The starting design is an 81-residue minibinder that lays two helices and their connecting loop across a surface of loops and strands on its target, the dUTP diphosphatase of Mageeibacillus indolicus.

Target sequence: MHELKVAIELCRPTAIKPRYMHIGDAGMDLYAADDVILKPGESKVVPLGFKMALPIGYEMQIRARSGLSLKTRLRLPNGLGTIDAGYRGEVGVIMYNASPDNSAGESEILTLTEQNNRAGTYLIHRGERIAQAVIAPIIHVEWEDAESVCNIGEDRGGGLGHSGV

Starting binder: GYVEARRKSLRFILDVLRELKNPNKIKLVAEDAVRLRREAVELNPEITEEEKKQMEEAIQKFIKEAEEIVEEAKERARRAQ

A model of the two together, with the target as the first chain:
């Protein structure tokens, strides 16, 4: 397994350092550093309480947890967060409550433990695992101009199975 | 510091609990809060023995206050019937 040394600065007393749960896990758990209430239709940045210095050539991808995506109305509205090597601010997760604006139970709060996919206002407790992070190497493209690409390699309409009949 | 930030978080949750009407929901939210704060203590390698003790005392105070809120909510529910 290849390891990358990355400097980390905890910037909130409530922060929990991201961690891998099992050997071989691609992602590390990300923990909320604050209590957050999300009403139906709201998006908020949930702080994670840390900063980091990624080396050039790497990014951090902030990804949804499949369990929360399946069992709650909480979503990452940006799909996947990208943190570039030059970013030195506090890392956060953009969290969206996909409940309809007119959701019943507005006076009743939902938690991540309930996992019953109900619509309503959600409470994210400080310390909840709300997302995961993957560290990935990046590749920058160097474009080579071409007048046509259809004769470079195989095109979508002319694969070997298609053309080799 | 460490303990003060966590006391502020527990007070925030108590304020949330006081706005809830369903005693079972109040209990569930409170139990989550306790579990997560205890987990956070175990995950903090720099916590001192004194801070750990102070944090557990704050959690116990929270539990007592949450139980009072649950009982008040049960009485309100009975009167509304």

On the binder's first helix, S9 hydrogen bonds to target D35, F12 rests against target D35 and I37, and I13 meets target L123 and H125. The binder's loop sets L20 against target I109. On the second helix, K25 forms a salt bridge with target E114, D32 and R35 hydrogen bond to target T113, and R37 pairs with target D35 and hydrogen bonds to target H125. Binder L36 lies over target H125 and E128, while L43 reaches target I16, R19 and Y31.

All structures and binding changes here are computed predictions, with no measurement to confirm them. Every mutation is made in the binder, and each mutant is compared with the parent, the best design so far, which it replaces only if it comes out ahead.

## Mutant 1: V29I

What happens when V29, on the second helix, grows into isoleucine?

Result: V29I leaves predicted affinity about the same. Valine sits at the edge of contact with target I109, T111, L123 and H125. Isoleucine settles more firmly against target T111, but the extra carbon brings no clear benefit, and valine stays.

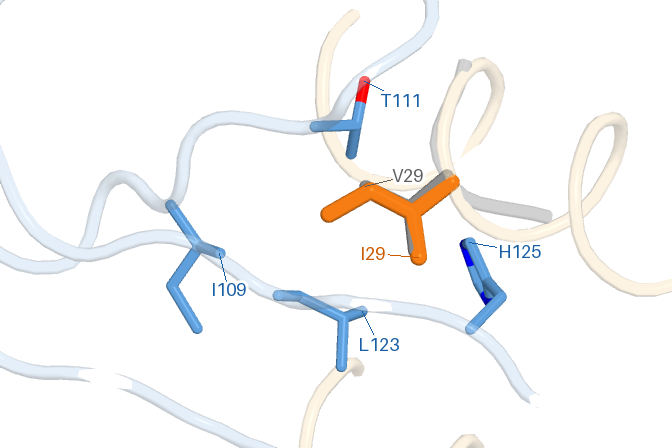
V29I beside target I109, T111, L123 and H125, with the old side chain in gray, the new one in orange and target residues in blue. In every panel, a dashed line is a polar contact in that particular model; some don't hold up in repeat predictions, and the text doesn't count them.

## Mutant 2: V29T

How does threonine, shaped like valine but polar, fare in the same spot?

Result: V29T comes out behind in the prediction. Threonine grazes the same neighbors, but binder I13 shifts from target H125 toward target D35, and binder R37 loses its hydrogen bond to that histidine. A hydroxyl may be poorly satisfied in these partly hydrophobic surroundings.

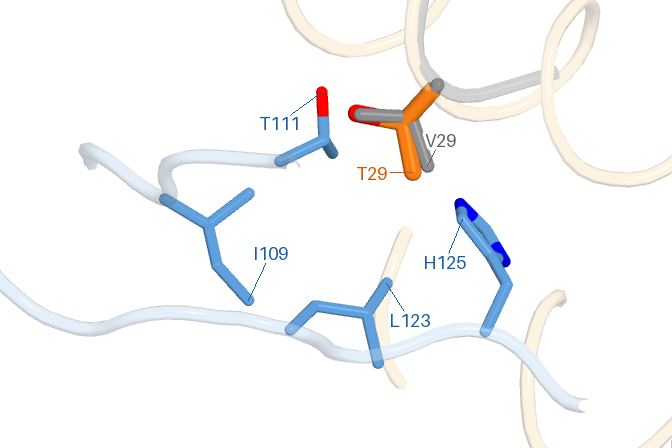
V29T with target I109, T111, L123 and H125.

## Mutant 3: V29L

And what about leucine at position 29?

Result: Predicted affinity is far lower with V29L. The mutant cannot be placed reliably on the target, so there are no new contacts to read. Since the equally large isoleucine is tolerated, shape is the likely problem: leucine branches one carbon farther from the backbone.

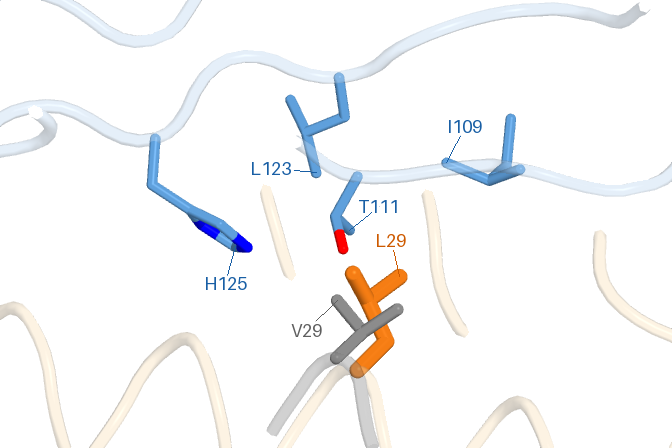
V29L near target I109, T111, L123 and H125.

## Mutant 4: F12Y

What does adding a hydroxyl to F12, on the first helix, do?

Result: F12Y is inferior by the score. Phenylalanine lies against target D35 and I37, whereas tyrosine keeps only the aspartate, which binder I13 now also touches. Accommodating the hydroxyl may draw the ring away from its hydrophobic partner.

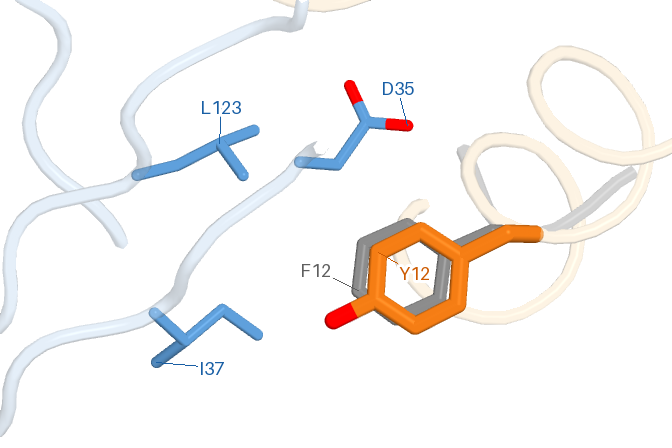
F12Y with target D35, I37 and L123.

## Mutant 5: A40D

How does a negative charge suit position 40, on the second helix?

Result: A40D comes out about level in the prediction and is not kept. Alanine only brushes target I16 and R126, while aspartate leans on that arginine and forms a salt bridge. Binder R37, however, loses its hydrogen bond to target H125. That loss, or the cost of stripping water from the charges, may cancel the gain.

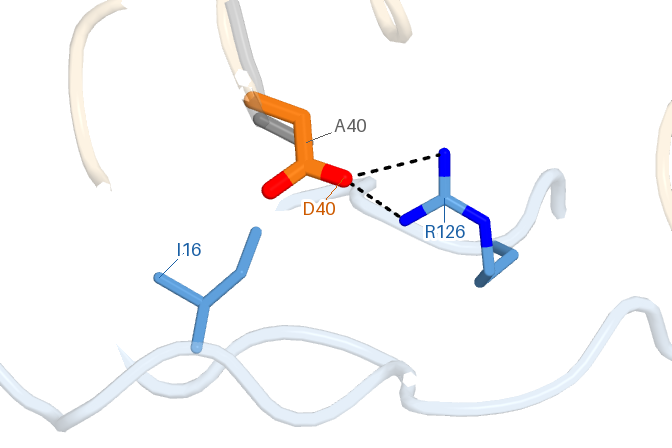
A40D beside target I16 and R126.

## Mutant 6: S9A

What if S9, on the first helix, gives up its hydroxyl to become alanine?

Result: S9A falls far behind in the prediction. The hydrogen bond to target D35 disappears, leaving alanine in faint contact with target D35 and R126. Binder I13 also loses its hold on target L123 and H125, suggesting that the serine both satisfies the carboxylate and helps seat the helix.

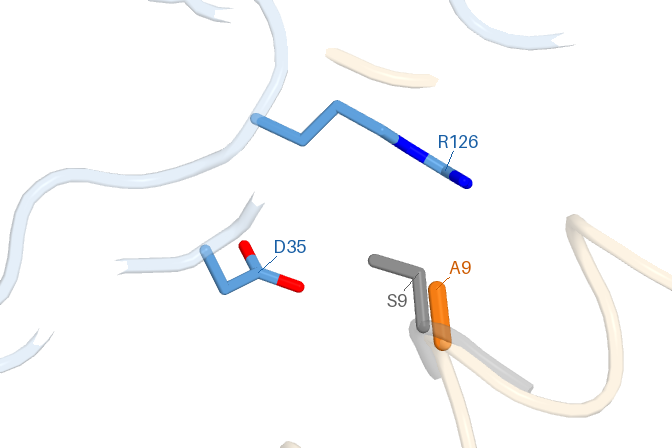
S9A with target D35 and R126.

## Mutant 7: F12L

How does leucine compare with phenylalanine at position 12?

Result: With F12L, predicted affinity is much lower. No dependable bound structure emerges to show what replaces the ring's contacts with target D35 and I37. Taken with the tyrosine mutant, this suggests that the site prefers a broad, flat and wholly nonpolar side chain.

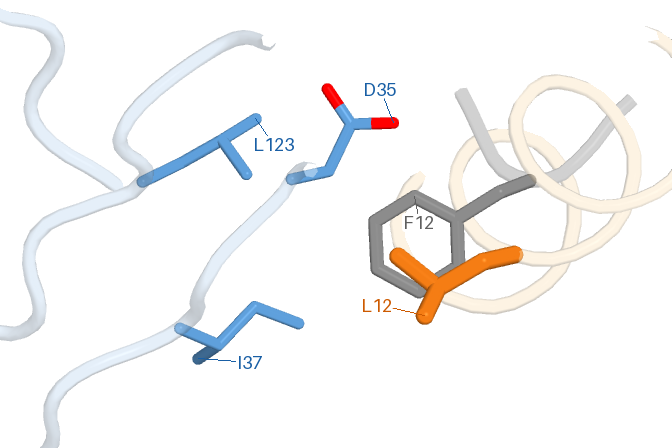
F12L near target D35, I37 and L123.

## Mutant 8: A33Y

What happens when the small A33, on the second helix, becomes tyrosine?

Result: A33Y is greatly inferior by the score. Alanine just reaches target H125, and with tyrosine the binder's placement becomes uncertain. There is probably too little room for a ring, since a light contact need not mean that empty space lies beyond it.

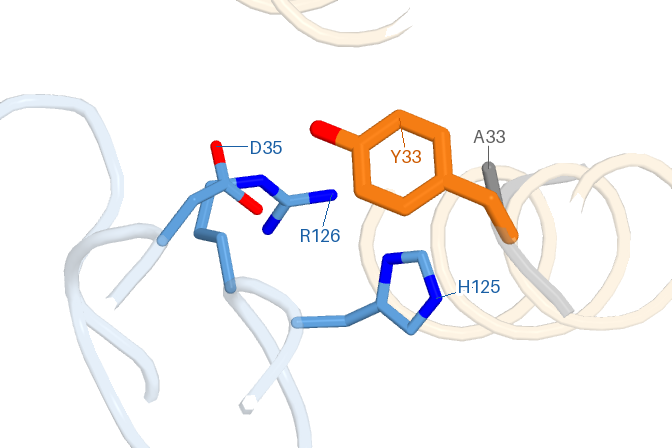
A33Y laid onto the parent's pose, with target D35, H125 and R126.

## Mutant 9: N22K

What does lysine do in place of N22, in the binder's loop?

Result: Predicted affinity is essentially unchanged by N22K, so asparagine stays. Asparagine skims target E108, while the new lysine rests against it, as does binder K25. The charges are complementary, but no salt bridge appears, which may be why the closer contact adds so little.

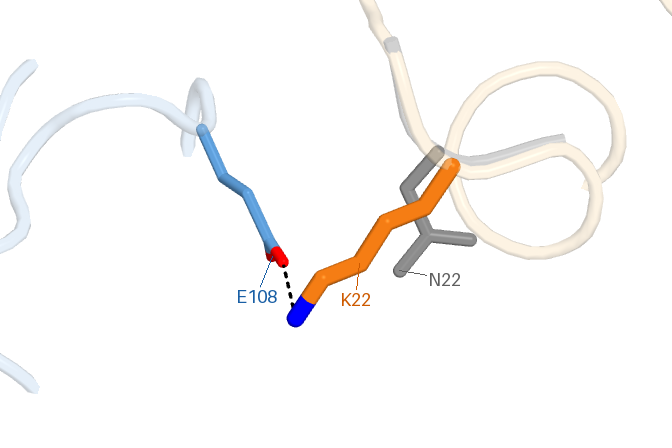
N22K beside target E108.

## Mutant 10: L36I

What comes of swapping L36, on the second helix, for its isomer isoleucine?

Result: L36I comes out ahead in the prediction and becomes the parent. Isoleucine keeps leucine's contacts with target H125 and E128 and adds target G127. Elsewhere, binder S9 gains contact with target R126 and binder K25 with target E108, while binder D32 leaves target H125. Branching nearer the backbone plausibly fits this target loop more snugly.

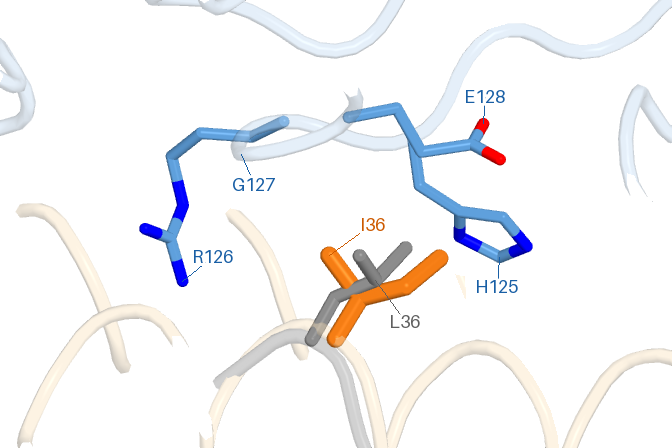
L36I with target H125, R126, G127 and E128.

## Mutant 11: V16A

How does the new parent respond to trimming V16, on the first helix, to alanine?

Result: V16A sends predicted affinity far lower. Valine makes only glancing contact with target I37 and I109, yet the mutant has no trustworthy docked structure. Such light contacts do not explain so large a drop, though valine may fill a hydrophobic gap or brace the binder's own fold.

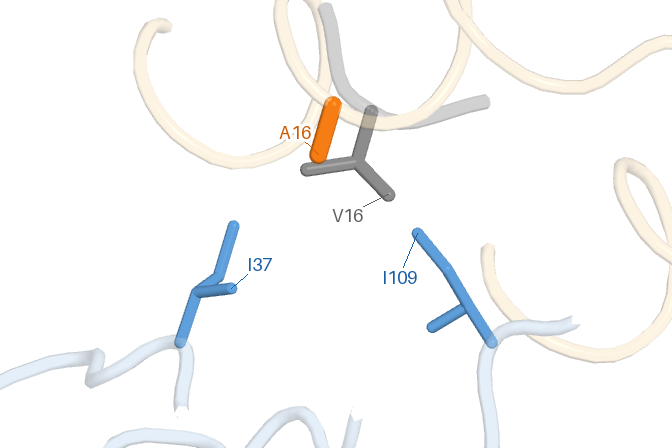
V16A near target I37 and I109.

## Mutant 12: I36R

What if the isoleucine at position 36 becomes arginine?

Result: By the score, I36R is far inferior. Isoleucine covers target H125, G127 and E128. Arginine could in principle pair with that glutamate, but the prediction settles on no convincing complex. A long, charged side chain probably fits badly where a compact hydrophobic one lies close against the loop.

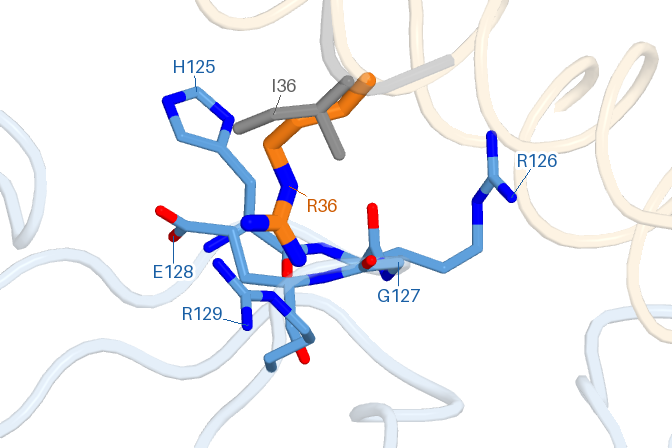
I36R laid onto the parent's pose, with target H125, R126, G127, E128 and R129.

## Mutant 13: L28K

How does lysine fare in place of L28, on the second helix?

Result: L28K has lower predicted affinity. In this parent leucine rests on target E114, whereas lysine hydrogen bonds to target T113. Binder D32 loses its packing against that threonine, and binder R35 its hydrogen bond to it. Binder K25 also loses its salt bridge to target E114 and ends up near the like-charged target R118. The new bond seems to disrupt an existing polar network.

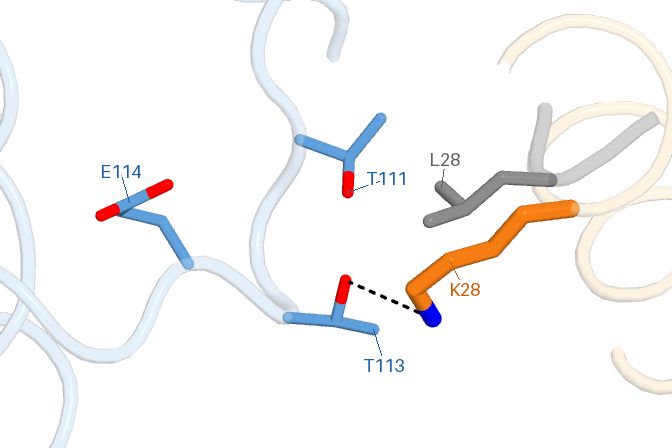
L28K with target T111, T113 and E114.

## Mutant 14: A33L

What does leucine, smaller and more flexible than tyrosine, do at position 33?

Result: A33L lands far behind in the prediction. The parent's alanine lightly touches target H125, while the mutant again lacks a reliable placement. With aromatic and aliphatic replacements both faring badly, bulk is the likeliest cause.

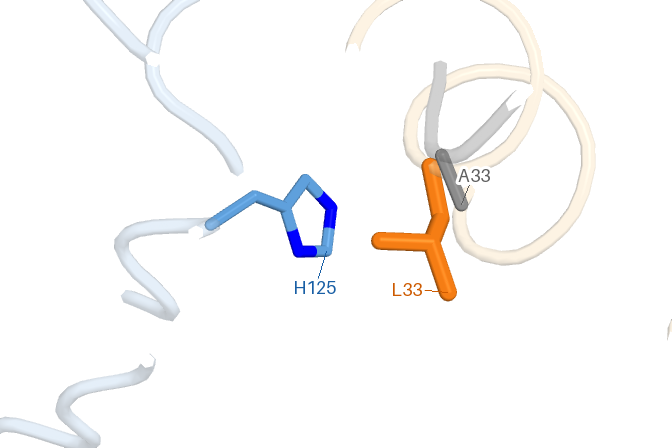
A33L beside target H125.

## Mutant 15: L28F

What about an aromatic ring at position 28?

Result: L28F is roughly equal by the score, and leucine stays. Phenylalanine keeps the contact with target E114 and extends to target T113, while binder K25 slips off target E108. Unlike lysine, it leaves the nearby hydrogen bonds and salt bridge intact, which may explain why it is tolerated.

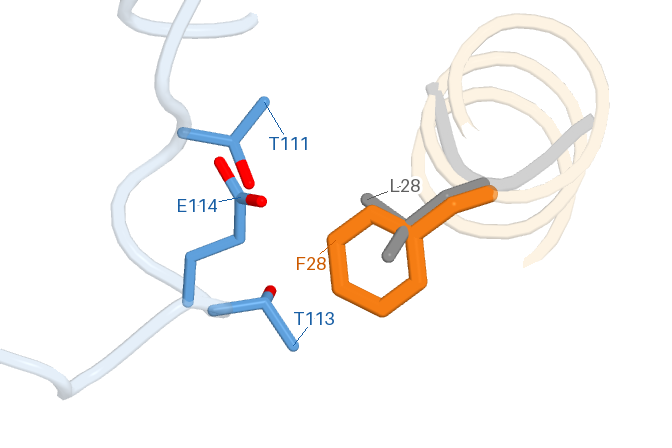
L28F with target T111, T113 and E114.

## Mutant 16: R6M

What happens when R6, on the first helix, becomes methionine?

Result: Predicted affinity is far higher with R6M, which joins L36I in the new parent. The arginine presses against target R126, putting positive charges side by side. Methionine is uncharged and lies against target T14 instead. Relief of repulsion is a likely reason for the gain, though this mutant cannot separate it from the new packing.

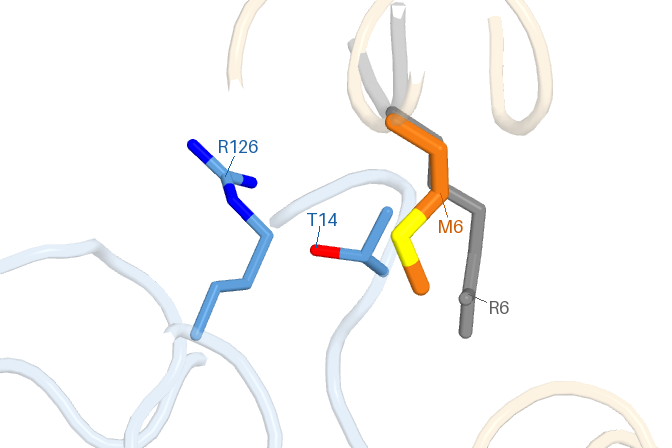
R6M near target T14 and R126.

## Mutant 17: Y2N

How does asparagine compare with Y2, at the start of the first helix?

Result: Y2N roughly ties with the parent in the prediction and is not kept. Both side chains touch target T14, and asparagine adds a hydrogen bond to its backbone. Binder N44 also bonds to the backbone of target A15, and binder A40 meets target I16. Against this, binder M6 leaves target T14 and binder S9 leaves target R126, so gains and losses appear to balance.

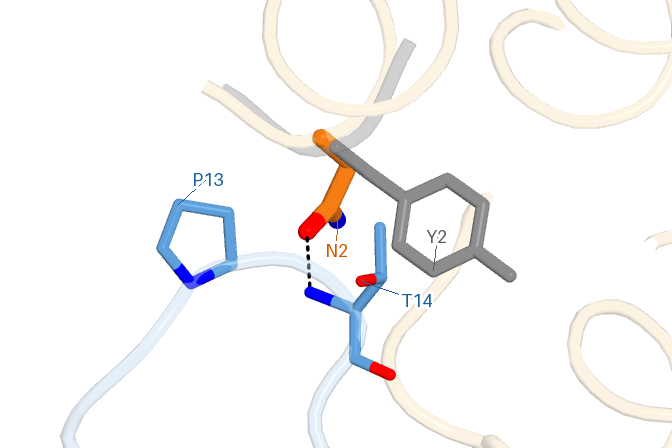
Y2N with target P13 and T14.

## Mutant 18: V29S

What does the small, polar serine do at position 29?

Result: V29S is inferior by the score. Valine's light contacts with target I109, T111, L123 and H125 give way to no consistent contact at all. Binder Y2 moves from target T14 to P13, binder M6 also loses target T14, and the backbone of binder K21 loses its hydrogen bond to target E108. Binder R37 ends up near the like-charged target R126. As with threonine, a polar residue here seems to unsettle the wider interface.

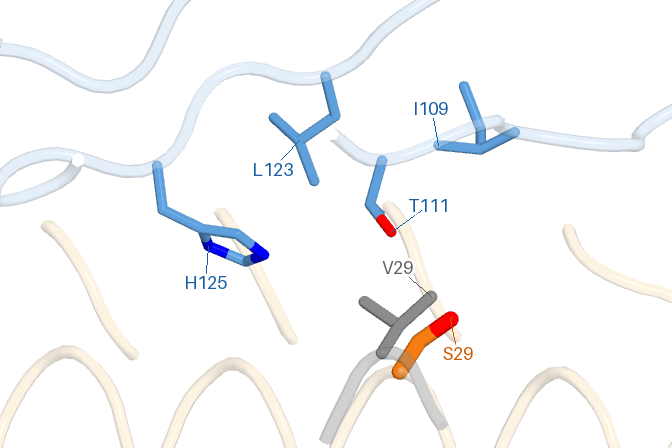
V29S near target I109, T111, L123 and H125.

## What this target wants

The best design carries R6M and L36I, and its predicted affinity is far higher than that of the starting design.

Final binder: GYVEAMRKSLRFILDVLRELKNPNKIKLVAEDAVRIRREAVELNPEITEEEKKQMEEAIQKFIKEAEEIVEEAKERARRAQ

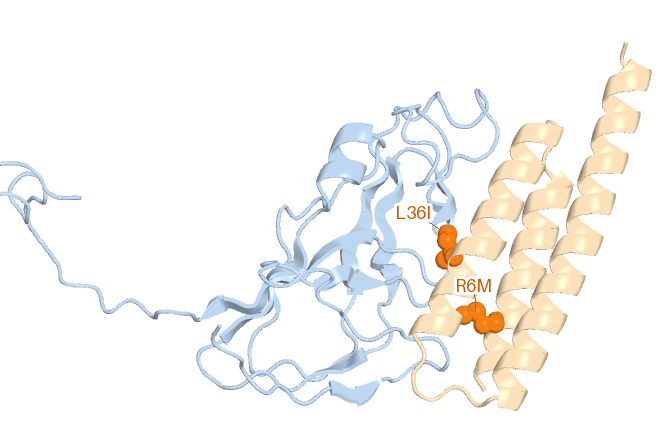
The whole final complex, with the target in pale blue, the binder in pale orange and the side chains changed by R6M and L36I as orange spheres.

On the binder's first helix, the predictions favor uncharged methionine at position 6, serine at 9 to hydrogen bond with target D35, phenylalanine at 12 against target D35 and I37, and valine over alanine at 16. On the second, they favor a nonpolar, beta-branched residue at 29, a small alanine at 33, and isoleucine at 36 against target H125, G127 and E128. Position 28 accepts leucine or phenylalanine.

Around these, the modelled interface keeps polar links from binder K25 to target E114, binder D32 and R35 to target T113, and binder R37 to target D35 and H125, along with hydrophobic contacts from binder I13, L20 and L43. None of these residues is mutated here, so their individual worth is untested.

Extra contacts from binder positions 2, 22 and 40 bring no clear predicted gain. The predictions argue against a positive charge at 6 beside target R126, lysine at 28, arginine at 36, bulk at 33, leucine or polar residues at 29, tyrosine or leucine at 12, and trimming 9 or 16 to alanine.